An antibody Fv against ubiquitin from Sulfolobaceae

An isoleucine sits on a short helix of our target, between an arginine and a lysine: a greasy side chain with a positive charge on either side. The target is ubiquitin from Sulfolobaceae, and the binder facing that helix is an antibody Fv. All the structures and binding changes here are computed predictions, with nothing measured at the bench.

Here is the target: MSKVIFFGPLVQAFNSKEIEVKGEDVLQVLKNVDKKGIILDLDNNTIRPGYIILINGVDWRIKGGKITDNDIIQIIPINHGG

And here is the starting Fv: VH: QVQLQESGPGLVKPSETLSLTCTVSGFSVNDDTNHWVRQAPGKGLEWLGVIIDSGDTFYNTPFTSRLTISVDTSKNQFSLKLSSVTAADTAVYYCARYDEDLEFHWGQGTLVTVSS VL: EIVLTQSPDFQSVTPKEKVTITCRASQSILIILHWYQQKPDQSPKLLIKHASTLISGIPSRFSGSGSGTDFTLTINSLEAEDAATYYCQQLFSIPITFGQGTKLEIK

Computed backbone of the complex, before any changes:
Amino acid sequence: MSKVIFFGPLVQAFNSKEIEVKGEDVLQVLKNVDKKGIILDLDNNTIRPGYIILINGVDWRIKGGKITDNDIIQIIPINHGG
Amino acid sequence: QVQLQESGPGLVKPSETLSLTCTVSGFSVNDDTNHWVRQAPGKGLEWLGVIIDSGDTFYNTPFTSRLTISVDTSKNQFSLKLSSVTAADTAVYYCARYDEDLEFHWGQGTLVTVSS
Amino acid sequence: EIVLTQSPDFQSVTPKEKVTITCRASQSILIILHWYQQKPDQSPKLLIKHASTLISGIPSRFSGSGSGTDFTLTINSLEAEDAATYYCQQLFSIPITFGQGTKLEIK
């Protein structure tokens, strides 16, 4: 199980600060938590712009998309103006 | 022990394509994310882009139209092609990998000069 | 894009003195900041990851601190071999960006 931690308005949108979830990569983890497509573009199976996704503190596009047990995934929406 | 070695022509003419290869030894090229970084003479470091474990690529904005990063798993290599070069692309080019210890491992760097 | 601004750009220092280099991020990057040392004709050498974690094999005179937007690299008792250019790097968001560098020279 990995842990997804939500920031900002995502806490209310997902009704939790954190969720334990299964998944072998970032997209699979997001599919398991994001049923409404707030973060995912469900039609294109891609992550919408406007989110920073960290795996153990590092941008997922730097760390790589694979997820293992006990990984911590932080999802941080990008605020306009700061 | 992981080693990274850049190879390719040191001189490229303006408007042509700069092509470099990074040979990875000690680990599979697919184990980590693979990056290109450059440094113009006397200047700072500039990240160019990455190819991640899925094969997806992400490029720094100024390079989106000119840069291609690819992997050849049979040779344990990853490559950079930068099209339409100018003198502004003269730099030392580094390949790098980002490993599970959250550390970059850098090649030695190779100087590429863009000149007539 | 996240801009990293280092200070100072250049410092001439006496051996055994304490040196402080700062890096300021244009937005919060939590602790996702690395410090590098680069000597002429060499690739960058990682000193510190995640603001404060010293890399194995790096002398204990090097330390890092900070979080959010303000980060500091400290060399507690400068040695002659520490003459180099130092860069901060953020990995909070792509594109990966670096500070403009701080060159240290020995007086």

Binder residues carry H: for the heavy chain or L: for the light, and target residues have no prefix. Numbering runs sequentially along each chain, without an antibody scheme.

Our isoleucine is I62. At the start, H:Y98, L:L91, L:I94 and L:I96 gather around it, and H:T33 hydrogen-bonds to its backbone. CDR-H2 lies along W60, R61 and the loop at G64 and G65, while L:F92 reaches the strand residues I52 and L54. Each round makes swaps in the best design so far, the incumbent, and is judged against it.

Round one is H:L102->N, in CDR-H3, where the leucine rests against V58 and K63. The swap is predicted to boost binding, and this variant becomes the incumbent. The asparagine hydrogen-bonds to K63, as the backbone of H:E100 now does too. The lysine's charged tip probably prefers polar partners to a hydrocarbon.

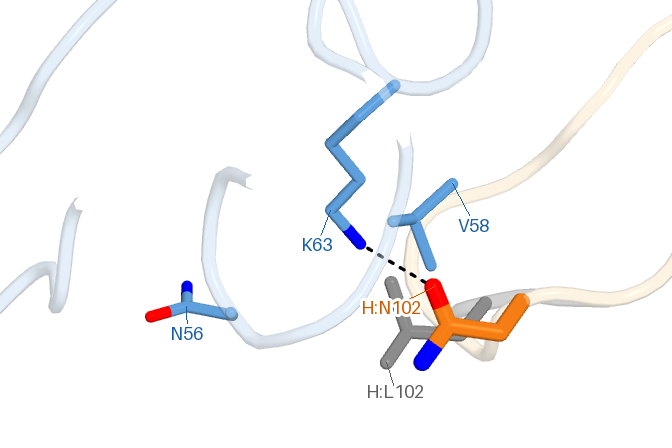
H:L102->N near N56, V58 and K63, with the old side chain gray, the new one orange and the target's residues blue. Throughout, dashed lines are the polar contacts of just the one model drawn; the description keeps to bonds found in a majority of the models.

Round two tries H:T33->L + H:Y98->E. The threonine, in CDR-H1, touches I62 and bonds to its backbone, while the tyrosine, in CDR-H3, covers V58, I62 and K63. The calculation strongly disfavors the pair. No reliable pose emerges, so we can only suspect that a carboxylate is a poor substitute for a ring over those nonpolar side chains.

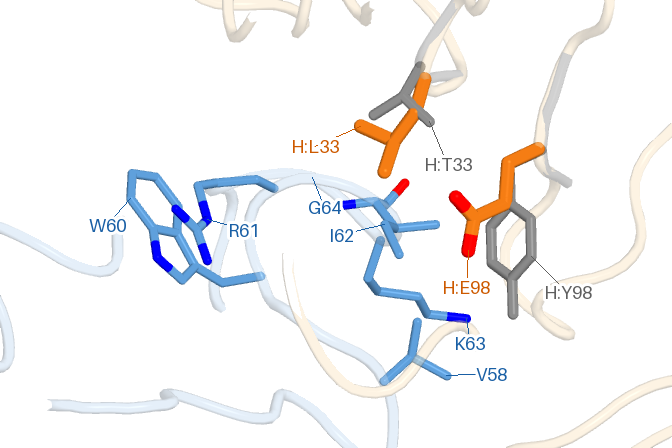
H:T33->L + H:Y98->E laid onto the earlier design's pose, around V58, I62 and K63.

Round three makes L:I94->Y in CDR-L3. This isoleucine contacts R61 and I62, and its backbone bonds to D59. The variant is a poorer predicted binder. Tyrosine keeps D59 and R61 but lets go of I62, suggesting that a flat ring fits this spot less well than a branched chain.

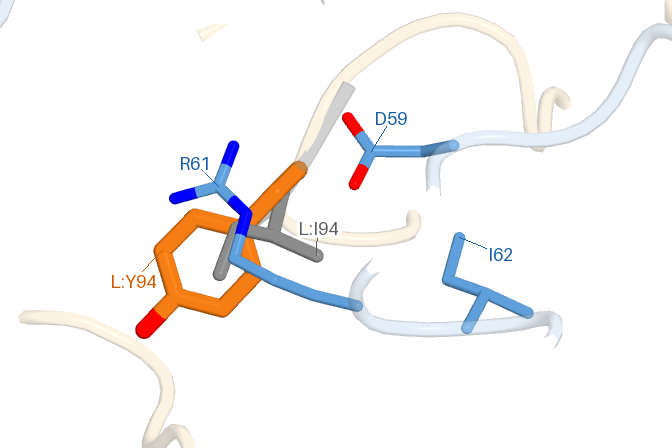
L:I94->Y beside D59, R61 and I62.

Round four takes us to CDR-H2 with H:I52->V + H:D53->Y. The isoleucine lies against W60 and R61, and the aspartate touches G64 and K66 while bonding to the G65 backbone. Together the swaps are predicted to weaken binding. Valine meets G64 in place of W60 and R61, and tyrosine stays by the loop without the hydrogen bond. Either loss could be responsible.

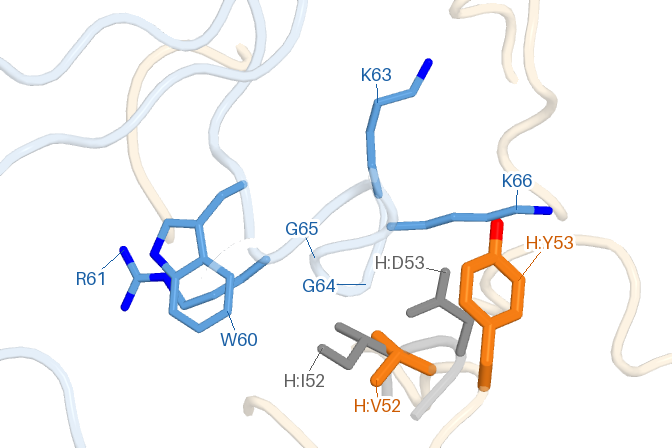
H:I52->V + H:D53->Y with W60, R61 and the loop from G64 to K66.

In round five we have H:I52->Y + H:F104->I, replacing that same neighbor of W60 and R61 and a CDR-H3 phenylalanine that only grazes I62. This is expected to be a much weaker binder. It cannot be placed on the target with confidence, so crowding by the tyrosine remains a guess.

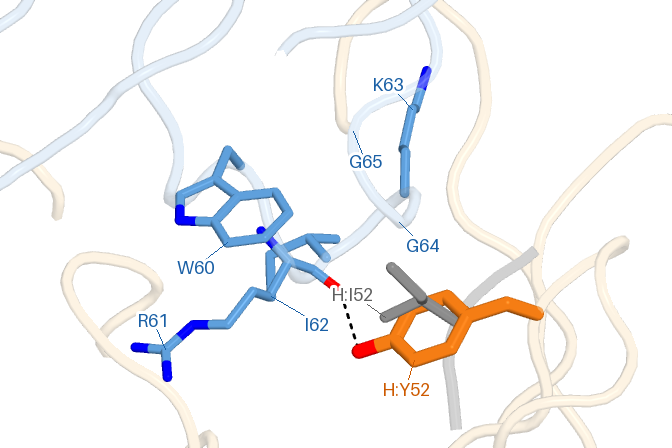
H:I52->Y against the stretch from W60 to G65.

Round six is H:F58->L + L:F92->G. The first ring, in CDR-H2, leans on W60 and R61, and the second, in CDR-L3, spans I52, L54 and I76. Predicted binding is sharply diminished, and no dependable pose remains. Stripping aromatic surface from both sides of the site is a plausible cause, though we cannot divide the blame.

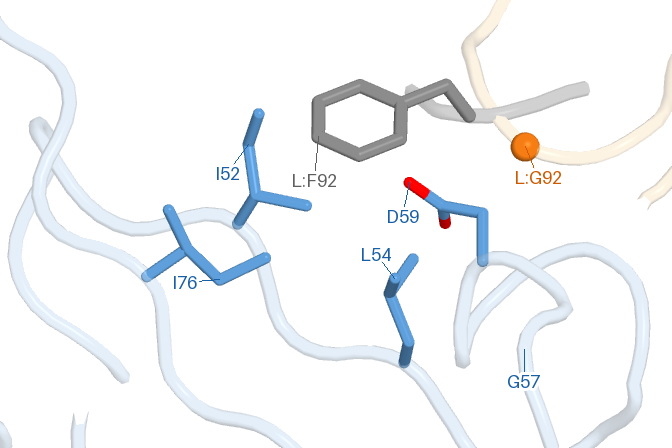
L:F92->G by I52, L54 and I76.

Round seven combines H:F58->E + H:N102->W, changing the ring on W60 and R61 and the asparagine bonded to K63. The result is a far poorer predicted binder. Its position on the target is uncertain, so no contacts explain this. Lost packing or too much bulk beside the lysine might each contribute.

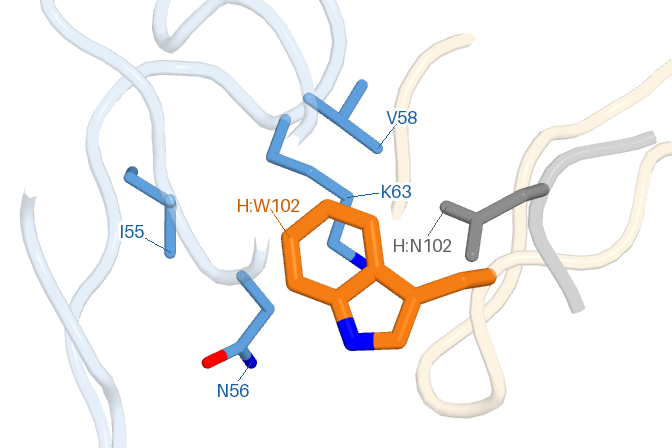
H:N102->W near I55, N56, V58 and K63.

Round eight brings H:E100->D + L:I32->S. The glutamate, in CDR-H3, bonds to K63 through its backbone, and the isoleucine, in CDR-L1, sits against G57. The calculation strongly favors the pair, and both swaps carry forward. Aspartate keeps the backbone bond, serine hydrogen-bonds to the G57 backbone, and L:L91 gains contact with V58. Glycine leaves its backbone accessible, which may suit a small hydroxyl, but this round alone cannot separate the swaps.

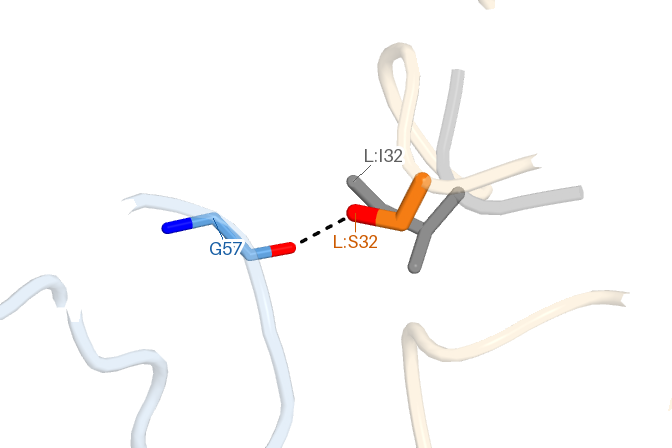
L:I32->S next to G57.

Round nine is H:D53->L + L:S32->R, at residues that bond to the backbones of G65 and G57 respectively. It is predicted to weaken binding greatly. Leucine hardly reaches G64 and cannot make the G65 bond. Arginine keeps the G57 bond, but L:L91 loses V58 and a backbone bond to D59, and H:H35 loses I62. Both the missing aspartate and the arginine's bulk are suspects.

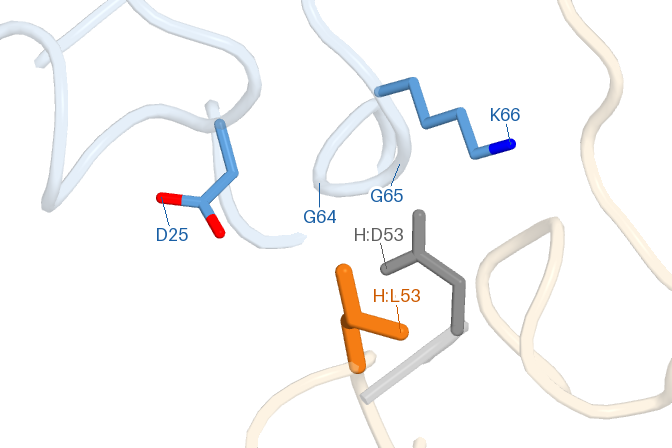
H:D53->L with D25, G64, G65 and K66.

Round ten, H:D100->E, restores glutamate at the position whose backbone bonds to K63. Predicted binding is essentially unchanged, and the incumbent keeps its aspartate. The bond survives, as we might expect of one made by the main chain. This points to L:S32 as the source of the gain in round eight.

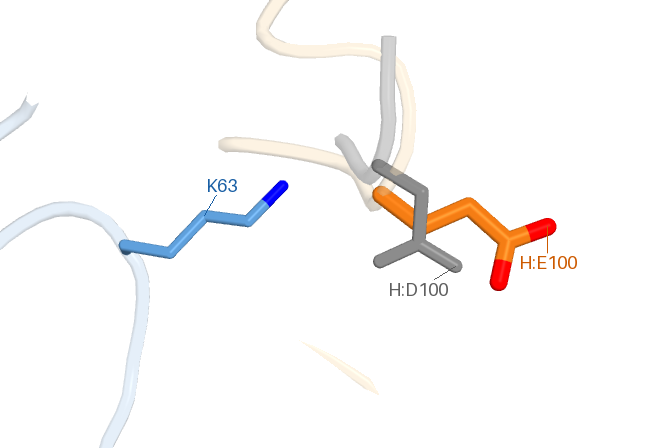
H:D100->E beside K63.

Round eleven pairs L:L30->Y + L:I94->E. The leucine, in CDR-L1, just brushes L54, Q74 and I76, while the isoleucine contacts R61 and I62. This variant is expected to be a weaker binder. Yet the new contacts look attractive: tyrosine settles on F7 and I76, and glutamate forms a salt bridge with R61. Contact between L:94 and I62 disappears again, and that may outweigh them.

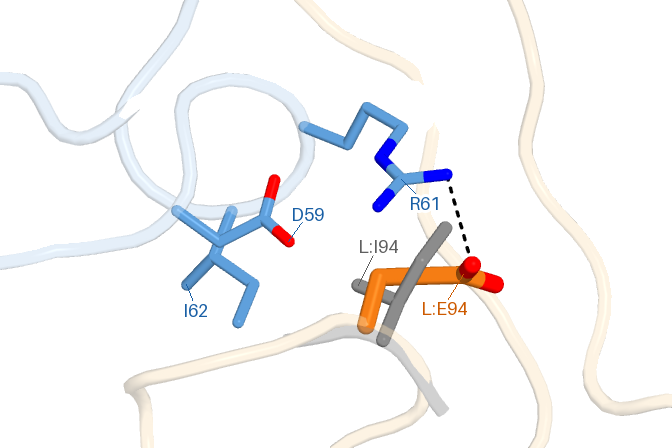
L:I94->E among D59, R61 and I62.

For round twelve, take H:F58->N + L:S32->T, at the ring on W60 and R61 and the serine bonded to G57. The pair is disfavored by the calculation. Threonine preserves the bond and adds V58, whereas asparagine holds R61 without W60. Nearby, H:D53 trades its G65 bond for a salt bridge with K66. The disturbance in CDR-H2 seems the likelier cause, though it is not isolated.

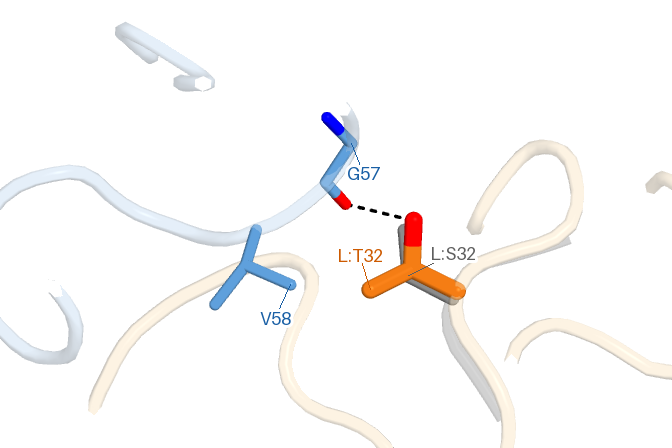
L:S32->T by G57 and V58.

Round thirteen applies L:I94->Y to the present incumbent, where the isoleucine still touches R61 and I62. It is predicted to diminish binding by a large margin. As in round three, tyrosine gives up I62, and here H:I52 also shifts from R61 to G64. A new backbone bond from H:D99 to K63 apparently cannot compensate.

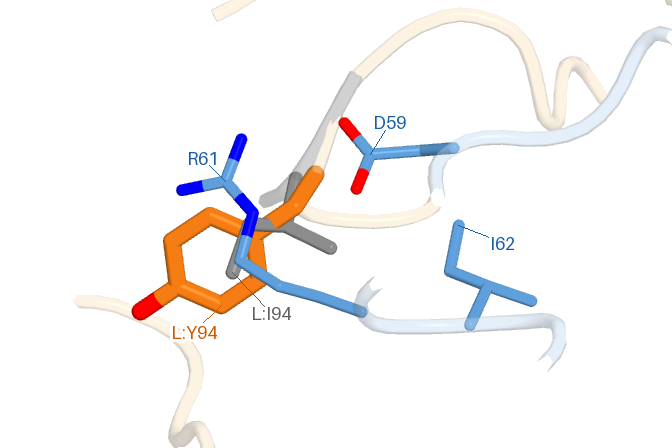
L:I94->Y with D59, R61 and I62.

Round fourteen, H:T33->S, trims a methyl group from the threonine that touches I62 and bonds to its backbone. The calculation is about indifferent, so the incumbent stays. Serine keeps the bond and loses the packing, while H:H35 gains its own bond to the I62 backbone. The methyl seems dispensable.

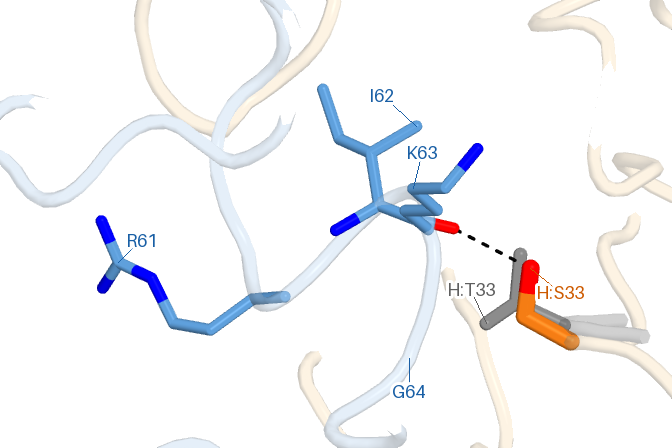
H:T33->S alongside R61, I62, K63 and G64.

Round fifteen is H:D53->I + L:F92->L. The aspartate holds the loop from G64 to K66, and the phenylalanine covers I52, L54 and I76. We get a much poorer predicted binder. Isoleucine finds no lasting contact, and leucine reaches only L54. Probably a hydrocarbon has little to offer that loop, and leucine is too small for the strand surface, but their shares are unknown.

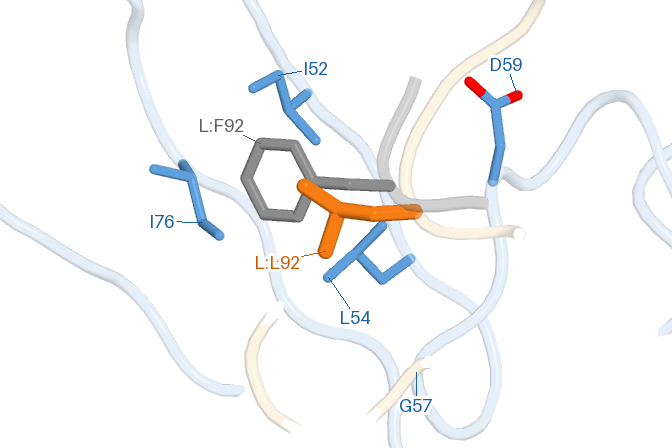
L:F92->L facing I52, L54 and I76.

Round sixteen tries L:I29->V + L:F92->Y, at a CDR-L1 residue with no consistent target contact and at that same ring over the strands. Predicted binding holds about level, and neither swap is kept. Valine stays clear of the target, and tyrosine covers I52, L54 and I76 just as phenylalanine does, which suggests that the ring is what matters.

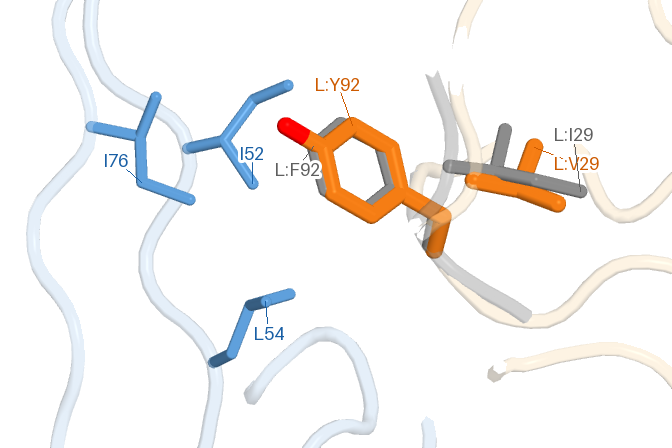
L:I29->V + L:F92->Y with I52, L54 and I76.

Round seventeen makes L:S32->H + L:F92->R, replacing the hydroxyl bonded to G57 and the ring on the strands. The combination is heavily disfavored by the calculation. Histidine touches G57 without bonding to it. Arginine bonds to the backbones of G57 and D59 but leaves I52 and I76, and L:L91 loses V58 and its D59 bond. Those L:L91 losses echo round nine, hinting that a large residue at L:32 unsettles its neighbor.

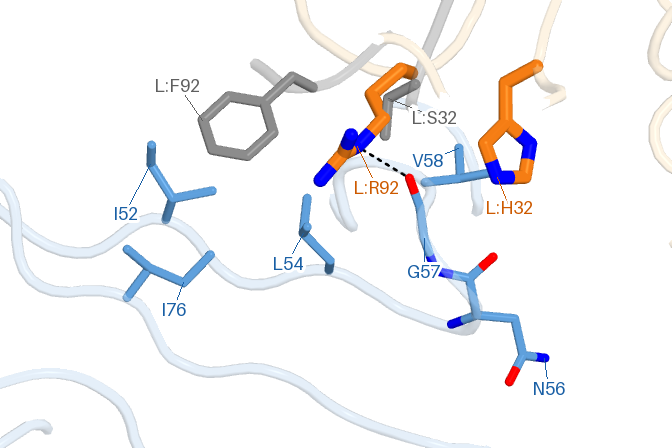
L:S32->H + L:F92->R around I52, L54, G57 and I76.

Round eighteen is H:T33->A + L:H50->Q. The threonine touches I62 and bonds to its backbone, and the histidine, in CDR-L2, only skims N56 and V58. The pair is predicted to strengthen binding and joins the incumbent. Alanine rests against K63, H:H35 takes over the bond to the I62 backbone, and glutamine bonds to the backbone of N56. The gain could come from that new bond, from the room alanine leaves, or from both.

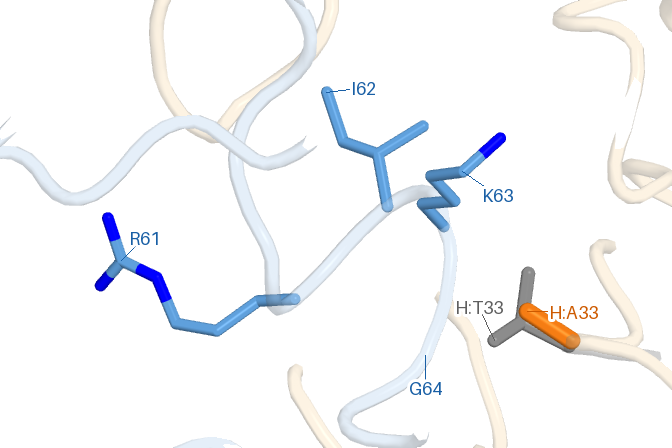
H:T33->A near R61, I62, K63 and G64.

That variant is the best of the series, and a far better predicted binder than the start. It carries H:T33->A + H:E100->D + H:L102->N + L:I32->S + L:H50->Q, and its interface is modelled with confidence.

Here is its sequence: VH: QVQLQESGPGLVKPSETLSLTCTVSGFSVNDDANHWVRQAPGKGLEWLGVIIDSGDTFYNTPFTSRLTISVDTSKNQFSLKLSSVTAADTAVYYCARYDDDNEFHWGQGTLVTVSS VL: EIVLTQSPDFQSVTPKEKVTITCRASQSILISLHWYQQKPDQSPKLLIKQASTLISGIPSRFSGSGSGTDFTLTINSLEAEDAATYYCQQLFSIPITFGQGTKLEIK

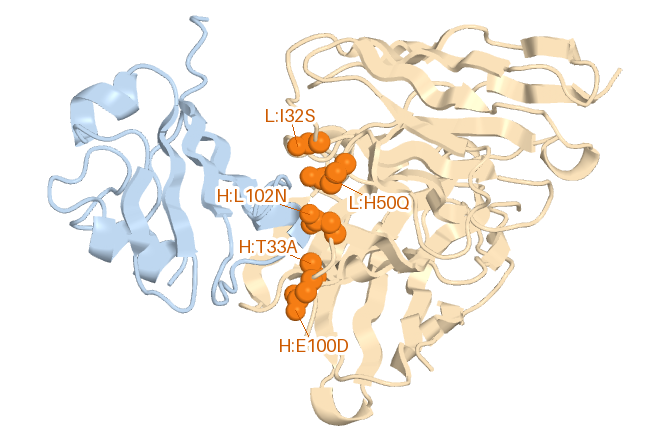
The whole complex, with the target pale blue, the binder pale orange and the side chains that differ from the start as orange spheres.

So what does this target want? The predictions favor a nonpolar enclosure for I62, built from H:Y98, L:L91, L:I94 and L:I96. The cleanest evidence is at L:94, where isoleucine is preferred to tyrosine in two backgrounds. On the flanks, the favored designs keep H:I52 and H:F58 against W60 and R61, and an aromatic ring at L:92, either phenylalanine or tyrosine, across I52, L54 and I76.

Around that core, the predictions favor modest polar side chains, often paired with the target's backbone: serine at L:32 for G57, aspartate at H:53 for G65, and asparagine at H:102 for K63. Glutamine at L:50 and alanine at H:33 are favored as a pair, with H:H35 bonding to the I62 backbone. At H:100, either acid serves.

The calculation disfavors variants that put bulk at L:32, place hydrophobic residues at H:53, or remove the rings at H:58, H:98 and L:92, although those lessons all come from paired swaps. And be wary of adding a salt bridge or hydrogen bond at the expense of packing on I62 or the strands, because the variants making that trade at L:94 and L:92 are predicted to bind more weakly.